Designing a nanobody against ribosomal protein uS17

An isoleucine on a beta strand, its greasy side chain lying near a pair of glutamates, marked the site studied here. The target was small ribosomal subunit protein uS17 from the Patescibacteria group, and the binder was a nanobody. All structures and binding changes were predicted computationally, and none was confirmed by measurement.

Target sequence: MTTTNSSKRTDVRRSLIGTVTSNAMAKTIVVRVERMVQHPKYGKTYMVSKKYKAHDAEGKARLGDVVEIQETRPLSADKRWRYIKTITENK

Starting nanobody: QVQLQESGGGLVQAGGSLRLSCAASGSISSLAYMGWYRQAPGKQREFVAISILEKLYYAGSVKGRFTISRDNAKNTVYLQMNSLEPEDTAVYYCNVYDQGLKYWGQGTQVTVSA

Residues are numbered sequentially along each chain, without an antibody numbering scheme. That isoleucine was the target's I17, and the glutamates were its E34 and E68. Every mutation was made in the binder, on the running best, which at first was the starting nanobody.

The first variant, Y33R, replaced a CDR1 tyrosine that lay against target I17 and hydrogen-bonded to the backbone of target E34. Taken alone, it was predicted to bind less tightly than the running best. No reliable pose emerged, so the reason was uncertain, though a charged side chain may have been a poor cover for isoleucine.

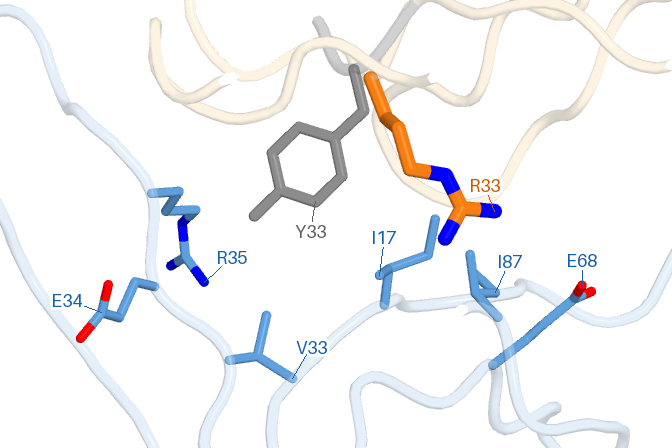
Y33R laid onto the earlier pose near target I17, E34 and E68, with the old side chain gray, the new one orange and target residues blue. In every panel, a dashed line is a polar contact in that particular model; the text follows the consensus of the predictions, so the two can differ.

K102R exchanged the CDR3 lysine that formed a salt bridge with target E68. The calculation suggested poorer binding. The variant could not be placed with confidence, which left the cause open, but keeping the positive charge was evidently not enough.

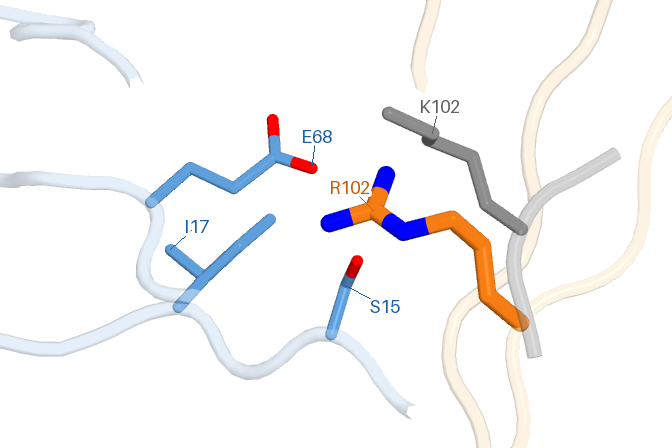
K102R beside target S15, I17 and E68.

L53G and Y57R came together in CDR2. The leucine had rested on target E34, R35, M36 and M47, and the tyrosine on target V66 and T88. With both mutations made, predicted affinity slipped. Again there was no dependable pose, and neither mutation could be blamed individually.

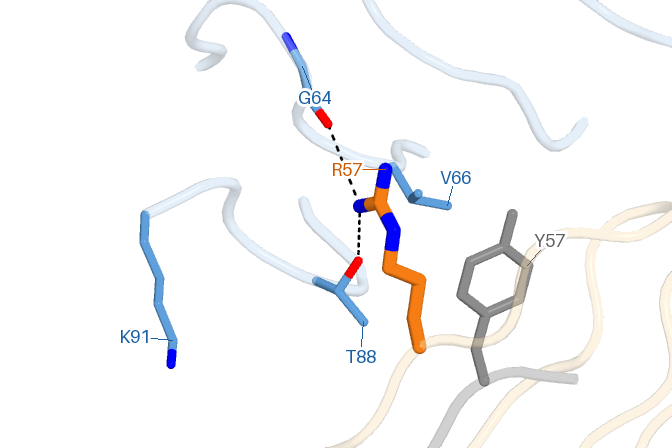
Y57R near target G64, V66, T88 and K91.

Y57F removed only the hydroxyl from the tyrosine lying on target V66 and T88. Its computed effect was to leave binding about as it was, and it was not kept. Phenylalanine covered the same residues, suggesting that the hydroxyl contributed little.

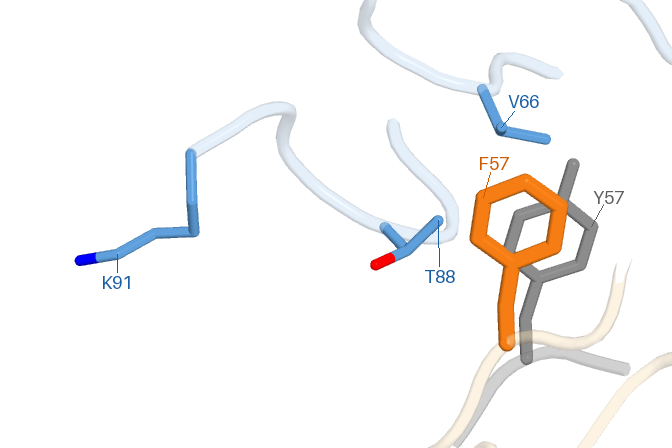
Y57F with target V66, T88 and K91.

The next variant paired Y33N with L53G, shrinking the tyrosine on target I17 and E34 and the leucine on the target's M36 and M47 patch. It was predicted to bind far more tightly and became the running best. N33 preserved the tyrosine's packing and backbone hydrogen bond, while G53 only grazed the target. In a shifted pose, binder A32 settled on target R35 and M36, and binder S30 bonded to the M36 backbone, although binder K55 lost its salt bridge to target E34. Less bulk may have let CDR1 sit closer, but the credit belonged to the pair.

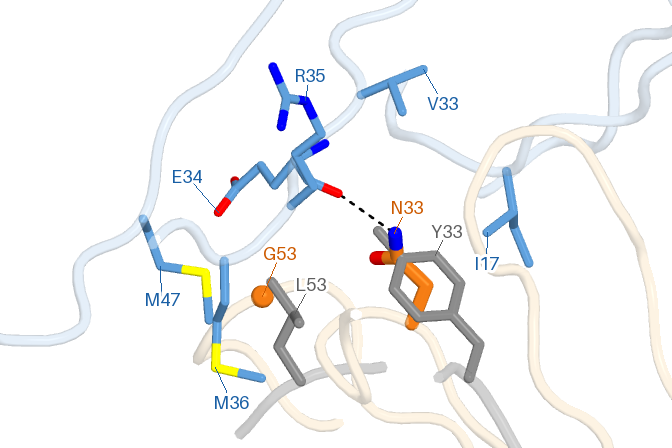
Y33N and L53G among target I17, E34, R35, M36 and M47.

A32I enlarged the CDR1 alanine that now touched target R35, M36 and M47. Modelling suggested poorer binding. Isoleucine additionally reached target E34, but binder N33 lost its backbone hydrogen bond, and binder I50 and I52 came away from target I17 and V66. The branched side chain probably propped its neighbours off the surface.

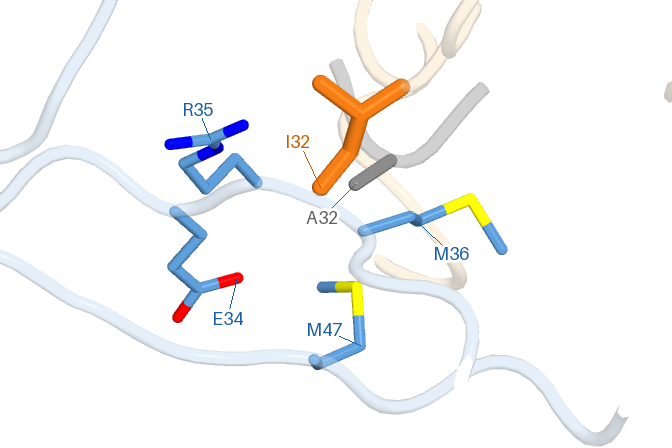
A32I against target E34, R35, M36 and M47.

Y57L and Y97I replaced two tyrosines with aliphatic residues. Y57 had covered target V66 and T88, while Y97, in CDR3, lay across target S15, L16, I17 and E68 and hydrogen-bonded to E68. With these mutations, predicted affinity fell steeply. L57 kept only V66, I97 kept only S15 and I17, and the pose shifted. Losing the tyrosine's reach and its bond to the glutamate was a plausible cause, though the two mutations were not separated.

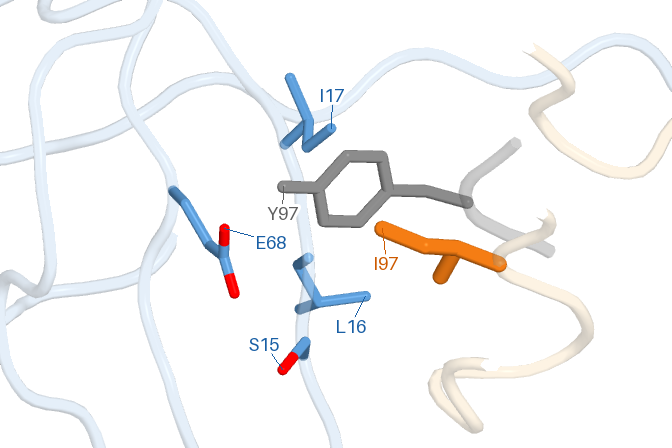
Y97I with target S15, L16, I17 and E68.

K102N neutralized the lysine that paired with target E68 but also sat near the like charge of target K85. This was expected to leave binding roughly unchanged, and the running best stayed. In a different pose, asparagine touched target R14 and bonded to the backbone of target S15. These contacts, and perhaps relief from repulsion, may have offset the lost salt bridge.

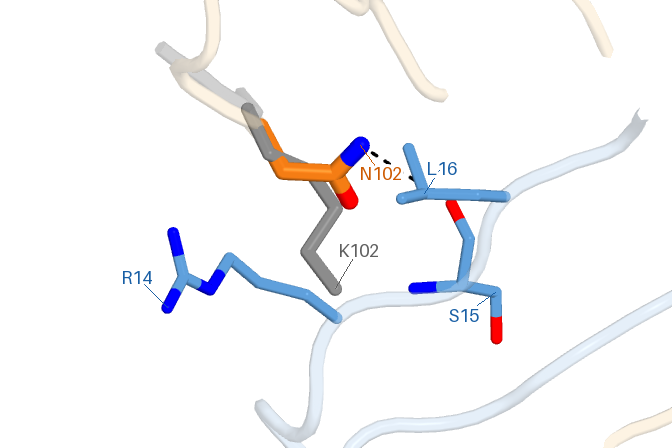
K102N near target R14, S15 and L16, with the old binder laid onto the new pose.

G53N put a side chain back where glycine barely reached target E34 and M47. On its own, the variant was modelled as binding less tightly. Asparagine bonded to the E34 backbone and met target M36 and M47, but the pose moved, and binder S30 and A32 lost their hold on M36. Its own contacts apparently came at the expense of CDR1.

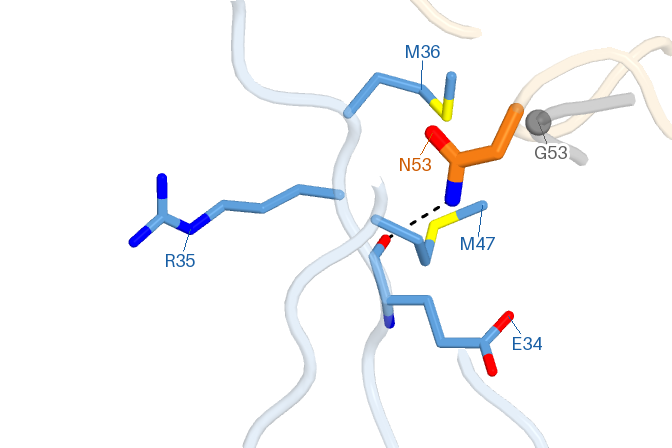
G53N near target E34, R35, M36 and M47, with the old binder laid onto the new pose.

I50V shortened a CDR2 isoleucine that leaned on target I17. The prediction suggested essentially unchanged binding, and the mutation was not adopted. Valine scarcely reached I17, so this contact seemed dispensable, perhaps because binder N33 and Y97 also covered that residue.

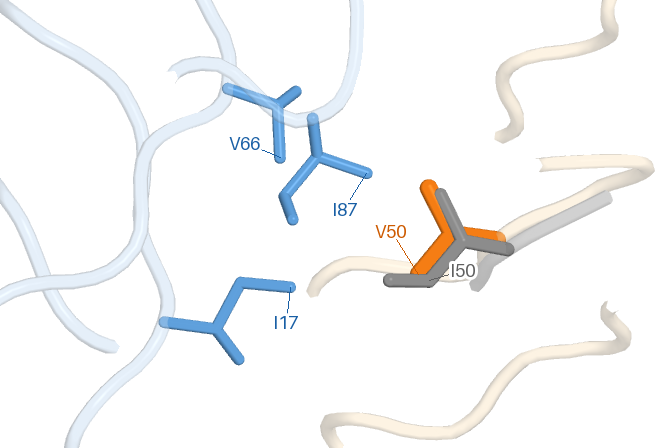
I50V with target I17, V66 and I87.

Y57R was then made by itself, replacing the ring on target V66 and T88. Predicted affinity climbed, and this variant became the running best. Arginine kept both contacts and added a hydrogen bond to the backbone of target G64, while binder I52 gained target G18. Its long stem probably did the ring's packing while its tip reached a backbone carbonyl. The same mutation had fared poorly alongside L53G when position 33 was still tyrosine, so context appeared to matter.

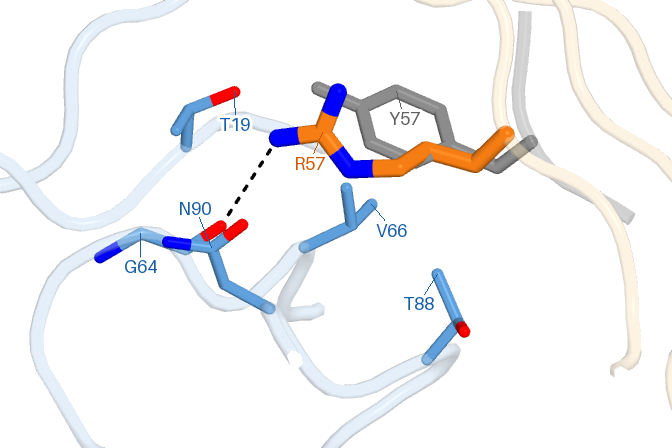
Y57R among target T19, G64, V66, T88 and N90.

L56A trimmed a CDR2 leucine that had no steady contact with the target. Its computed effect was to strengthen binding, and it was carried forward. Alanine made no steady contact either. Binder A32 gained target E34 but left M36, and the backbone hydrogen bonds made by binder S30 and N33 disappeared. The contacts did not explain the gain, which may have come from a change in the loop's shape.

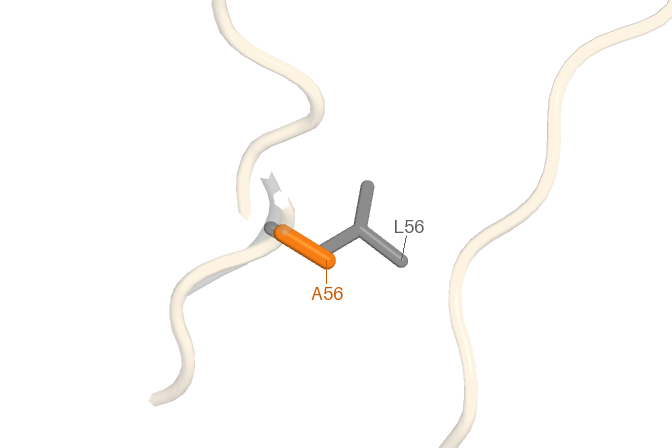
L56A, with no target residue close enough to be drawn.

R57Y restored tyrosine in place of the arginine that bonded to target G64 and lay on V66 and T88. This reversal was predicted to bind less tightly than the running best. The ring still covered V66 and T88, but the G64 bond vanished, as did the contact between binder I52 and target G18. That supported the inference that arginine offered more than packing.

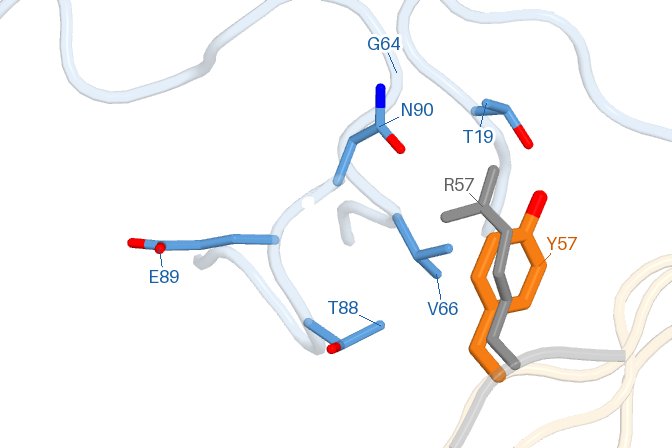
R57Y near target G64, V66, T88 and N90.

G53T and R57M together changed the glycine that skimmed target E34 and M47 and the arginine that reached target G64. The calculation suggested much poorer binding. Threonine bonded to E34 and took up M47, which binder A32 lost. Methionine lay on target V66, T88 and N90 without the G64 bond. Crowding at 53 and the missing bond at 57 both fitted earlier variants, but their shares were unknown.

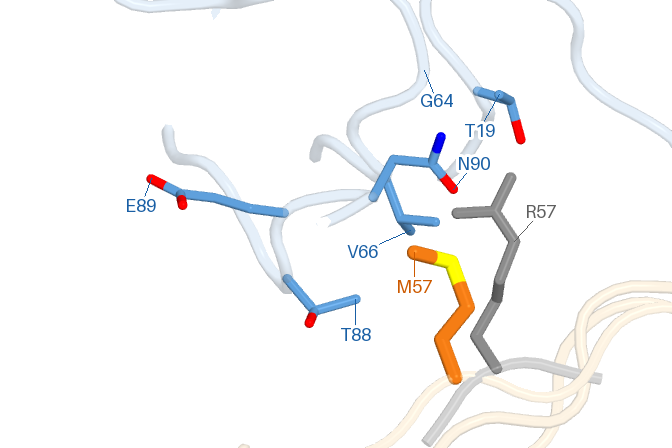
R57M near target G64, V66, T88 and N90.

Y58N replaced a CDR2 tyrosine that only brushed target T88. With this mutation, predicted affinity slipped. Asparagine barely met target T88 and K91, and binder A32 left target E34, although binder S30 and N33 recovered their backbone bonds. The contacts gave no clear reason; the tyrosine may have supported the binder's own structure.

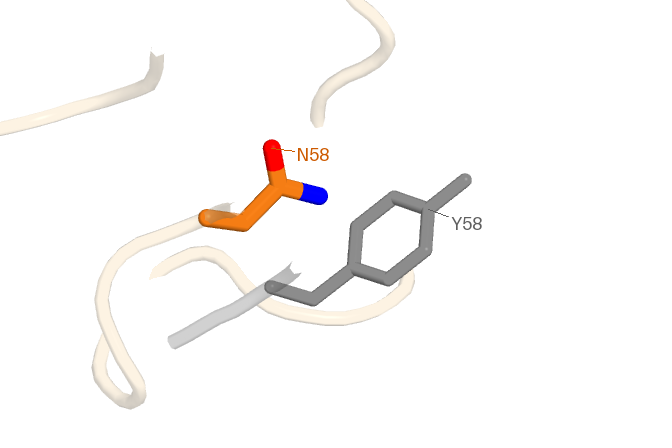
Y58N, with no target residue close enough to be drawn.

G100V altered the CDR3 glycine whose backbone hydrogen-bonded to that of target S15. Its modelled effect was to weaken binding greatly. The bond was lost, the pose shifted, and valine met target V12 instead. Glycine permits close approaches and backbone angles that valine resists, which probably made the pairing possible.

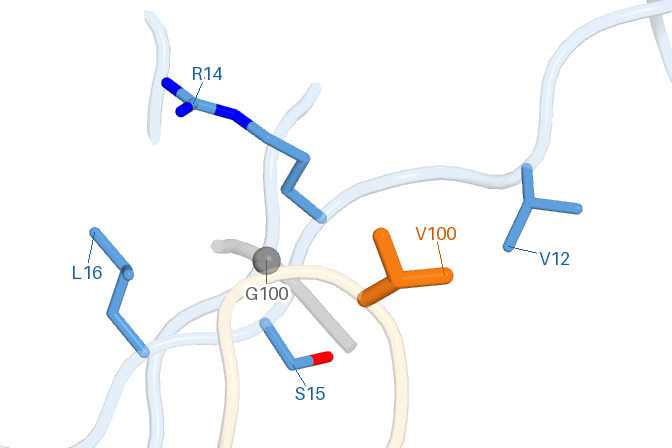
G100V with target V12, R14, S15 and L16.

S29A and Y97T changed a CDR1 serine that lightly touched target R35 and M36, and the tyrosine spanning target S15, L16, I17 and E68. This variant was predicted to bind less tightly. A29 grazed only M36, while T97 barely reached S15, L16 and I17 and lost E68 altogether. Binder A32 also came off target E34 and M47. The lost tyrosine was the likelier cause, though it was never replaced alone.

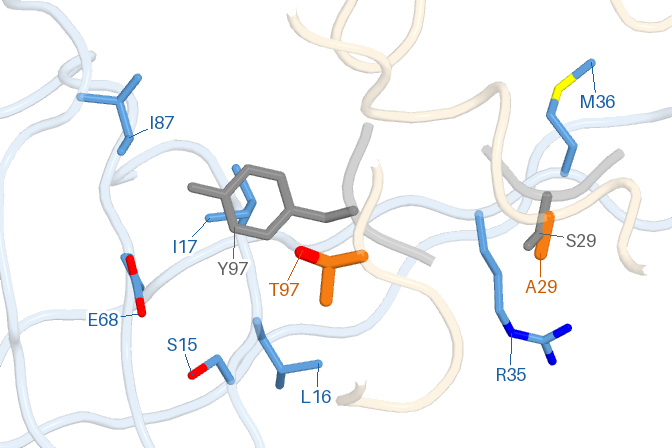
Y97T and S29A near target S15, L16, I17, R35, M36 and E68.

The best design overall carried Y33N, L53G, L56A and Y57R. It had a confidently modelled interface and was predicted to bind far better than the starting nanobody.

Final nanobody: QVQLQESGGGLVQAGGSLRLSCAASGSISSLANMGWYRQAPGKQREFVAISIGEKARYAGSVKGRFTISRDNAKNTVYLQMNSLEPEDTAVYYCNVYDQGLKYWGQGTQVTVSA

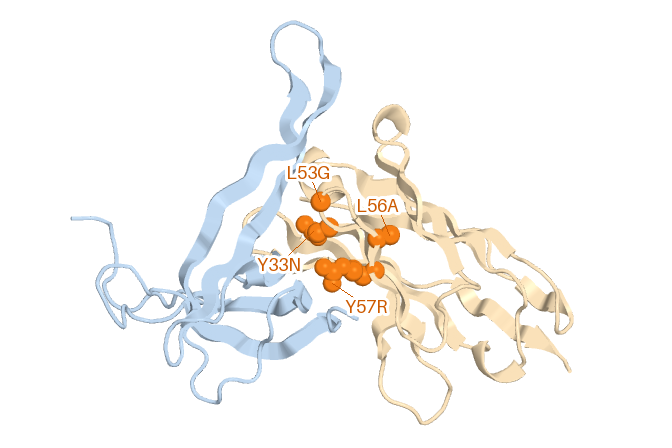
The final complex, with the target pale blue, the binder pale orange and the side chains that differ from the start as orange spheres.

The predictions favored a binder that lay close against this target's strands. In CDR3, they favored glycine at 100 for backbone pairing with target S15, and tyrosine at 97 to cover target I17 and bond to E68. Lysine at 102 supplied a salt bridge to E68, though asparagine did about as well in another pose. At 57, they favored arginine, long enough to lie on target V66 and T88 and able to bond to the G64 backbone. Binder I28 on target V37 and Q38, F47 on I87 and T88, and I52 on G18 and V66 added hydrophobic packing but were never varied.

Around target I17, E34 and M47, the predictions favored small residues: alanine at 32, and asparagine at 33 together with glycine at 53. They also preferred alanine at 56 and tyrosine at 58, for less evident reasons. They argued against added bulk at 32, 53 or 100, arginine at 33 or 102, and shorter side chains at 97. A mutation that made new contacts of its own often fared worse when it displaced those of its neighbours.